Nanobody substitutions against a Flavobacteriaceae deaminase domain protein

The nanobody covered a surface made mostly of loops and strands on a CMP/dCMP-type deaminase domain-containing protein from Flavobacteriaceae. The patch included the target's N-terminus and mixed hydrophobic, polar and acidic side chains. All structures and binding outcomes described here were computed, not measured.

Target sequence: MQDFTQYMEICEALAESALSKGNSMVGSLILLDGKIVAKAEETATSKKDISCHAEMEVIRKARKIIGKNMSGAILISNKEPCVMCSYSIRFHRIDTVIYKAKSKHLGGCSGHFNLLTSNQVPKEWGPPVTCIQIKK

Starting nanobody sequence: EVQLVESGGGVVQPGGSLRLSCAASGFTFEYYSMSWVRQAPGKGPEWVSRINVFGNKTYYADSVKGRFTISRDNSKNTLYLQMNSLRPEDTALYYCARWSSARKEVDSSSQGTLVTVSS

Predicted structure:
Amino acid sequence: MQDFTQYMEICEALAESALSKGNSMVGSLILLDGKIVAKAEETATSKKDISCHAEMEVIRKARKIIGKNMSGAILISNKEPCVMCSYSIRFHRIDTVIYKAKSKHLGGCSGHFNLLTSNQVPKEWGPPVTCIQIKK
Amino acid sequence: EVQLVESGGGVVQPGGSLRLSCAASGFTFEYYSMSWVRQAPGKGPEWVSRINVFGNKTYYADSVKGRFTISRDNSKNTLYLQMNSLRPEDTALYYCARWSSARKEVDSSSQGTLVTVSS
Repeated sequence: MQDFTQYMEICEALAESALSKGNSMVGSLILLDGKIVAKAEETATSKKDISCHAEMEVIRKARKIIGKNMSGAILISNKEPCVMCSYSIRFHRIDTVIYKAKSKHLGGCSGHFNLLTSNQVPKEWGPPVTCIQIKK
Repeated sequence: EVQLVESGGGVVQPGGSLRLSCAASGFTFEYYSMSWVRQAPGKGPEWVSRINVFGNKTYYADSVKGRFTISRDNSKNTLYLQMNSLRPEDTALYYCARWSSARKEVDSSSQGTLVTVSS
């Protein structure tokens, strides 16, 4: 297994920062060619906007740097992306999602609505995303 | 400094097989997609295959699909190309290359190993 532990630790620190500000304990980053292109924490409560999940924020930041097509990128998050975030991840052609904690209900990798791994989405959304869960 | 050192080339009969290896150093191998590229005598470079960082998504040029298999071992920092059912038109200098996903192009390559397919 490749060593992505250091990046998950960054996501956990971002998650703790989010929690300290009253948001959900979620942090995310995007990696491309061995470089972190963006990092974000969840800000939904702070911004009074339920769409401001860590994954959505990090994609918004990354889009400004590497554009809409994020083919080859790895998204790392301490929590499994929900359906909303999974749509955005797949739309931007992110290749791999690495997460630690499963989503309880609507996880895009392991849930009933497996938007990230399904072959039944429109072809324009790109190929299935590789999902990897880190237990430690 | 990026270093890519390939081995496994040689002379083989049509229909035969060869396995190329590429040892990587000077960068964090597991963070990069990798490619094989070949250059036949008197021709420009031809992309052969690419593999993602985990080794679970592979891509091939139509000319080699079904005959060549790219793989990687991230614990050994090594890229492989298994070449089966070789044809005379596969004769080329084969080199391994680091792929830049940001630029969608090769950004470093080895010096190459010659594969000659002839009776």

Residues were numbered sequentially along each chain, without an antibody numbering scheme. Every substitution was in the binder. Each design was built from and compared with the current lead, initially the starting nanobody.

Design 1 combined Tyr32→Lys and Asn56→Gln. Tyr32 had rested against target Asp33, and Asn56 had hydrogen bonded to target Thr130. The pair was predicted to bind worse. No reliable binding pose emerged. Losing the ring or lengthening the amide side chain could have been responsible, but the two effects could not be separated.

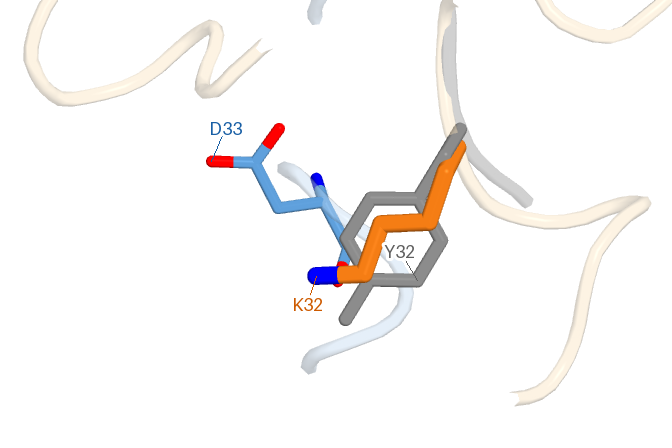
Tyr32→Lys beside target Asp33, with the old side chain in gray, the new one in orange and the target in blue. Dashes in these pictures mark polar contacts in a single prediction; only those that persist from model to model count as bonds in the text.

Design 2 carried Lys57→Thr. The lysine had formed a salt bridge with target Asp95 and hydrogen bonds to the target backbone at Asp95 and Pro128. Predicted affinity decreased, and the binder could not be placed with confidence. A short, neutral threonine probably lacked both the reach and the charge for those interactions.

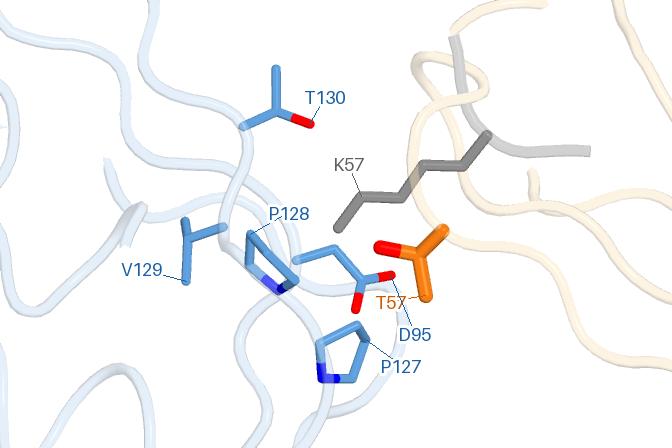
Lys57→Thr with target Asp95, Pro128 and Thr130.

Design 3 introduced Ala102→Leu. The alanine had touched target Leu32 while its backbone hydrogen bonded to target Asp33. The predicted effect was negative. The pose was uncertain, but a bulkier side chain may have kept the backbone from approaching closely enough to bond.

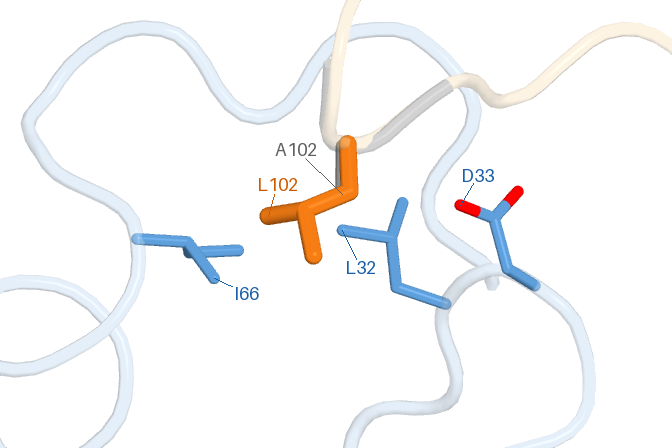
Ala102→Leu laid onto the earlier design's pose, with target Leu32, Asp33 and Ile66.

In design 4, Asn52→Lys replaced a hydrogen bond partner of target Asp95. This was predicted to impair binding, and it gave no dependable complex. Although lysine complements aspartate in charge, it may have been too long for a space that suited a short amide.

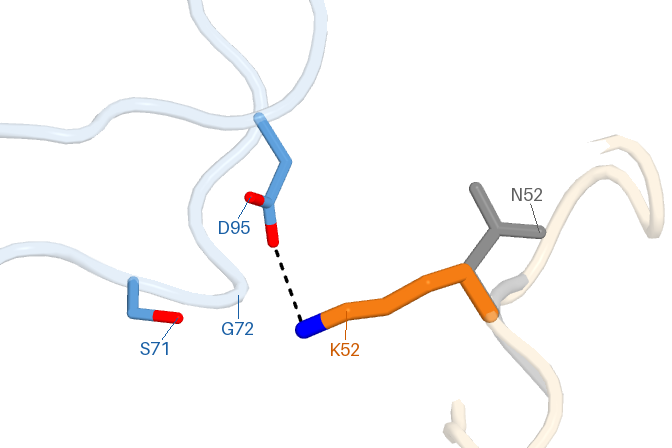
Asn52→Lys with target Ser71, Gly72 and Asp95.

Design 5 paired Tyr31→Arg with Tyr32→Lys. The tyrosines had lain against target Gly34 and Asp33, respectively. Predicted affinity fell. The new contacts could not be assigned, though two flexible, charged chains may have covered this target loop less well than the rings had.

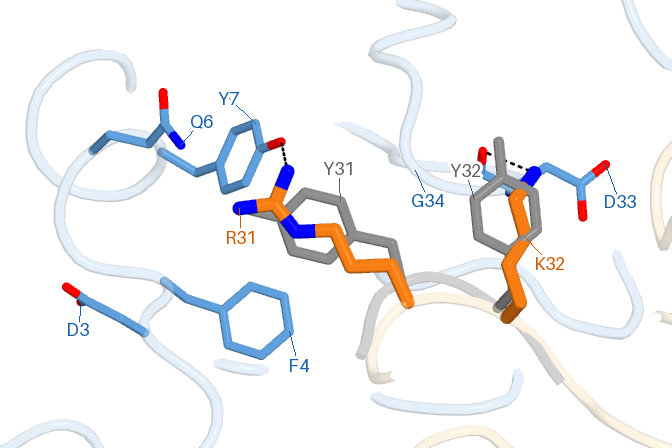
Tyr31→Arg and Tyr32→Lys with target Phe4, Tyr7, Asp33 and Gly34.

Design 6 carried Ser101→Ala. The serine had contacted target Leu32 and used its backbone to hydrogen bond with target Asp33. The design was predicted to bind worse and had no trustworthy pose. Alanine can make the same backbone bond, so the contacts offered no clear explanation.

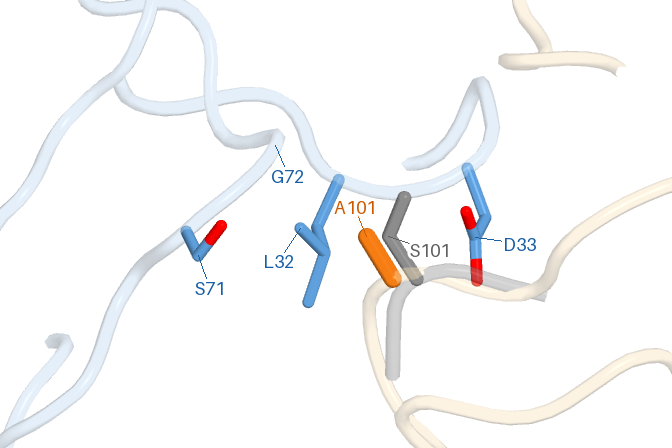
Ser101→Ala with target Leu32, Asp33, Ser71 and Gly72.

Design 7 combined Tyr32→Thr and Phe54→Tyr. Tyr32 had touched target Asp33, while Phe54 had sat among target Gln2, Phe4, Ile74, Thr96 and Ile132. The predicted effect was negative, and the binding geometry was unresolved. Either the smaller residue at binder position 32 or a new hydroxyl in largely hydrophobic surroundings could have been costly.

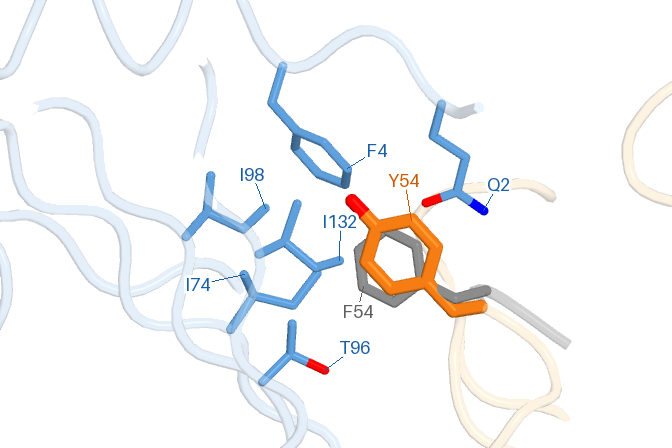
Phe54→Tyr with target Phe4, Ile74, Thr96 and Ile132.

Design 8 made the single substitution Phe54→Ile, removing the ring from that same target patch. Predicted affinity decreased. With no reliable pose to inspect, the result suggested only that hydrophobic character was not enough to replace phenylalanine in this background.

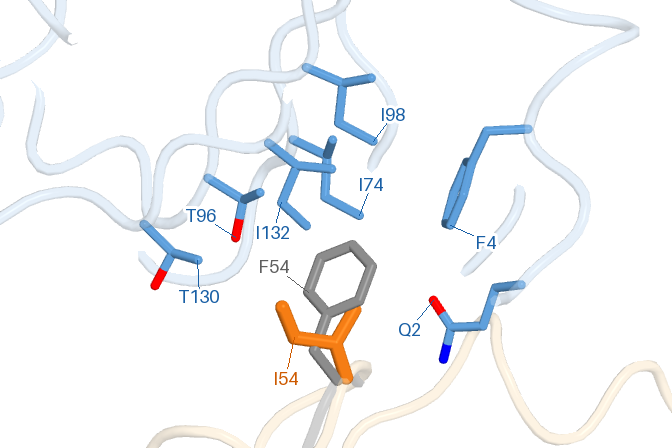
Phe54→Ile laid onto the earlier design's pose, with target Phe4, Ile74, Thr96 and Ile132.

Design 9 joined Ser100→Asp with Ala102→Phe. Ser100 had hydrogen bonded to target Asp33, as had the backbone of Ala102, which also touched target Leu32. The pair was predicted to impair binding. The binder's placement was uncertain, leaving repulsion between aspartates and crowding by the new ring as possible causes.

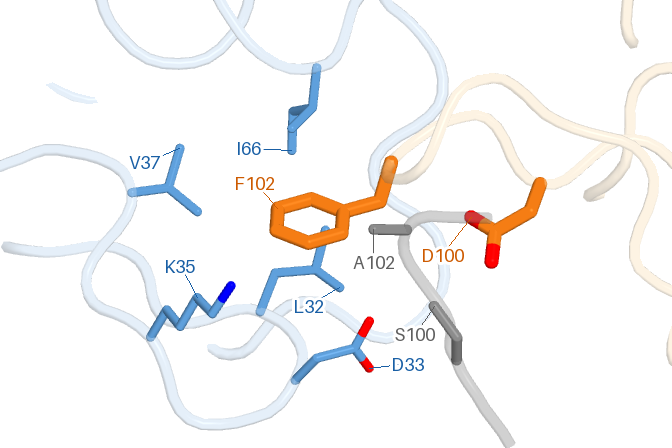
Ser100→Asp and Ala102→Phe with target Leu32, Asp33, Lys35 and Ile66.

Design 10 introduced Tyr31→Leu, where the tyrosine had rested on target Gly34. It was predicted to bind better and became the current lead. The leucine kept that contact and also reached target Phe4. A compact nonpolar side chain probably fitted against the target's ring more readily than tyrosine had.

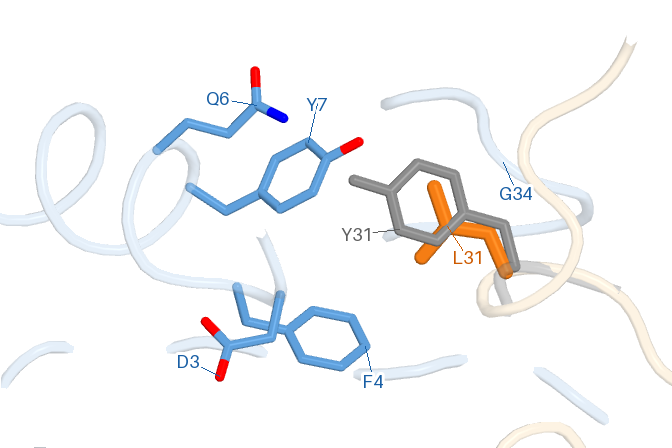
Tyr31→Leu with target Phe4, Tyr7 and Gly34.

Design 11 added Glu30→Tyr and Tyr32→Phe. In the current lead, Glu30 touched target Gln2, and Tyr32 lay against target Asp33 and hydrogen bonded to its backbone. Predicted affinity increased, and both substitutions were carried forward alongside Leu31. Tyr30 now met target Phe4, while Phe32 gave up the hydrogen bond and covered target Asp33 and Gly34. Broader nonpolar packing was a likely reason, although neither substitution could be credited alone.

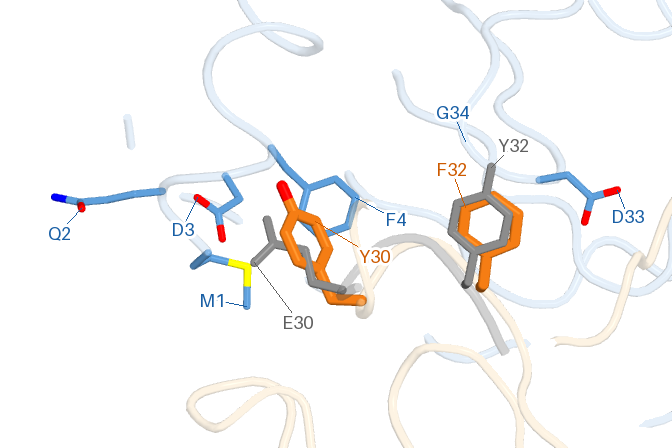
Glu30→Tyr and Tyr32→Phe with target Gln2, Phe4, Asp33 and Gly34.

Design 12 combined Phe32→Lys and Trp99→Arg. Phe32 had covered target Asp33 and Gly34, whereas Trp99 had only grazed Asp33. The design was predicted to bind far worse, and no credible pose was found. Positive charge near the aspartate apparently could not make up for removing two aromatic side chains.

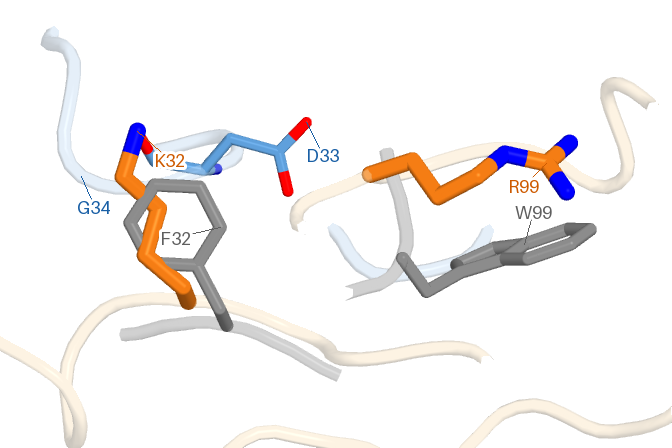
Phe32→Lys and Trp99→Arg with target Asp33 and Gly34.

Design 13 carried Val53→Pro, at a position that had contacted target Ile74. Predicted binding was about the same, so the current lead kept valine. The proline lost that contact and only brushed target Gln2, suggesting that the valine's packing contributed little or that proline compensated in another way.

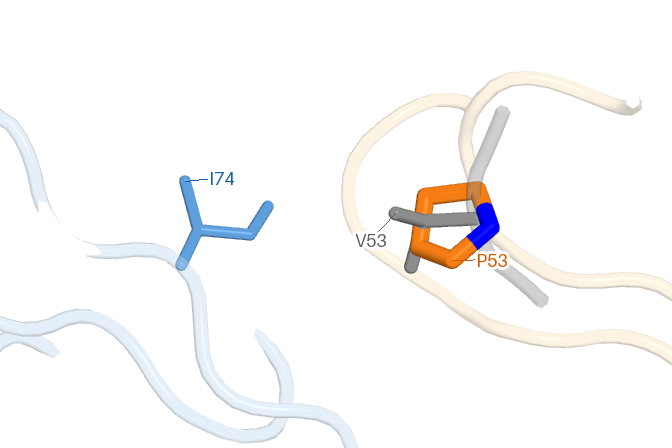
Val53→Pro with target Ile74.

In design 14, Tyr30→Ile replaced a ring that had leaned on target Phe4. The predicted effect was negative. The isoleucine touched target Asp3 and Phe4, and binder Phe54 gained a contact with target Met1. These added contacts did not explain the decline.

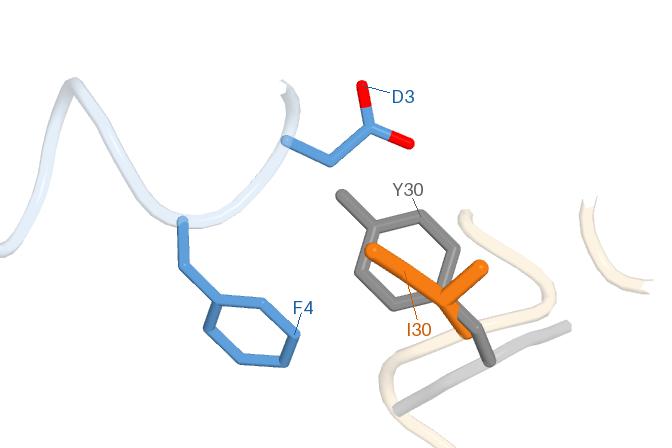
Tyr30→Ile with target Asp3 and Phe4.

Design 15 introduced Phe54→Thr. In the current lead, the ring packed against target Phe4, Thr96 and Ile132. The substitution was predicted to improve binding and was carried forward. Threonine made only glancing contact with target Thr96, Thr130 and Ile132, while binder Asn52 gained packing against target Asp95. The small polar residue may have let its loop settle more favorably. Isoleucine, also smaller than phenylalanine, had lowered predicted affinity in the starting nanobody, so polarity or the intervening substitutions may have mattered as well as size.

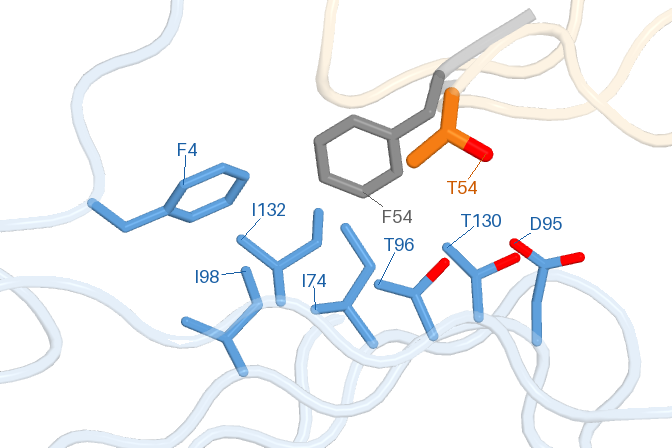
Phe54→Thr with target Phe4, Asp95, Thr96, Thr130 and Ile132.

Design 16 made Trp99→Arg alone, replacing a tryptophan in marginal contact with target Asp33. Predicted affinity decreased sharply. The arginine also only skimmed Asp33, but contacts shifted elsewhere. Binder Asn52 and Ser101 lost their hydrogen bonds to target Asp95 and Asp33, respectively, and binder Asn74 left target Gln2. New hydrogen bonds joined the backbones of binder Leu31 and target Gly34, and linked binder Arg50 to target Ser71. The tryptophan therefore seemed to support the shape of the binding loops, despite hardly touching the target itself.

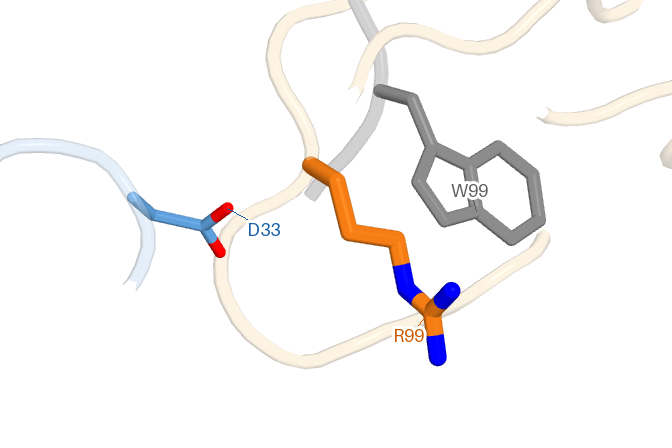
Trp99→Arg with target Asp33.

Design 17 combined Tyr30→Ile and Ser101→Ala. In the current lead, Tyr30 lay along target Met1 through Phe4 and hydrogen bonded to the Asp3 backbone, while the Ser101 backbone bonded to target Asp33. Predicted affinity was essentially unchanged, and neither substitution was kept. Ile30 touched target Gln2, Asp3 and Phe4, and Ala101 retained the backbone bond and met target Gly72. Binder residues Phe27 to Phe29 gained packing and backbone hydrogen bonds with target Gln2. Meanwhile, binder Asn52 lost contact with target Asp95, and binder Lys57 lost its bond to that residue's backbone. These gains and losses may have cancelled. Each substitution alone had been predicted to impair an earlier lead, so their effects appeared to depend on the surrounding sequence.

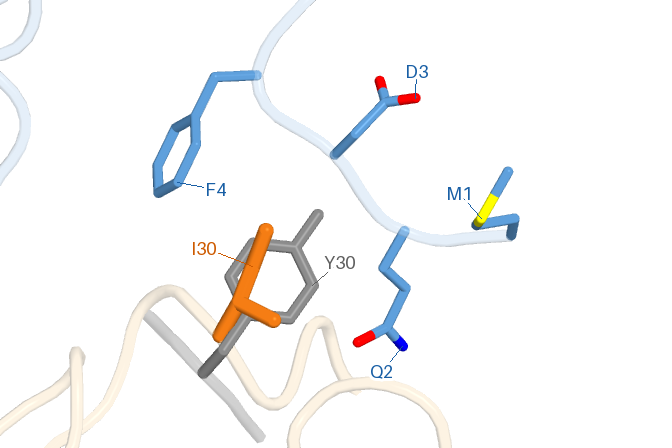
Tyr30→Ile with target Met1, Gln2, Asp3 and Phe4.

Design 15 was the best overall, carrying Glu30→Tyr, Tyr31→Leu, Tyr32→Phe and Phe54→Thr. It was predicted to bind far better than the starting nanobody, with moderate confidence in the modelled interface.

Its sequence: EVQLVESGGGVVQPGGSLRLSCAASGFTFYLFSMSWVRQAPGKGPEWVSRINVTGNKTYYADSVKGRFTISRDNSKNTLYLQMNSLRPEDTALYYCARWSSARKEVDSSSQGTLVTVSS

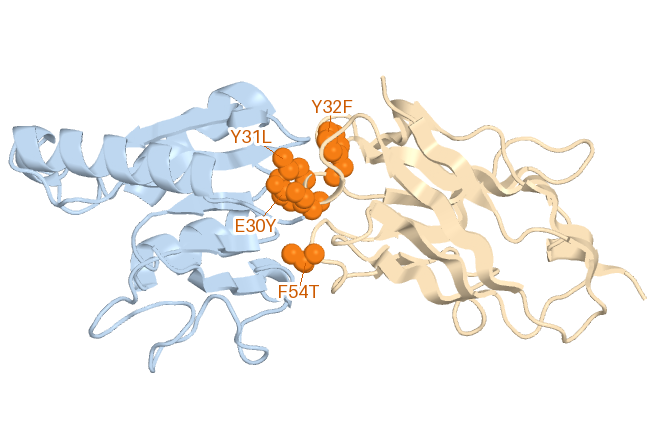
The whole final complex, with the target in pale blue, the binder in pale orange and the side chains that differ from the start as orange spheres.

For this target, the predictions favored a largely nonpolar stretch at binder positions 30 to 32. Tyrosine lay along the target's N-terminus, leucine met target Phe4, Tyr7 and Gly34, and phenylalanine covered target Asp33 and Gly34. They also favored keeping the polar anchors: binder Asn52 and Lys57 at target Asp95, binder Asn56 at target Thr130, and binder Ser100 with the backbone of Ser101 and Ala102 at target Asp33. Of these, Asn56 and Ser100 were never changed alone. In the binder, tryptophan was preferred at 99, a small side chain at 102, and threonine over phenylalanine at 54, while position 53 tolerated proline.

The predictions argued against shortening binder Lys57, enlarging binder Ala102, or adding positive charge simply because the target offered aspartates. Every design that introduced lysine or arginine was predicted to bind worse, most severely when binder Trp99 was replaced.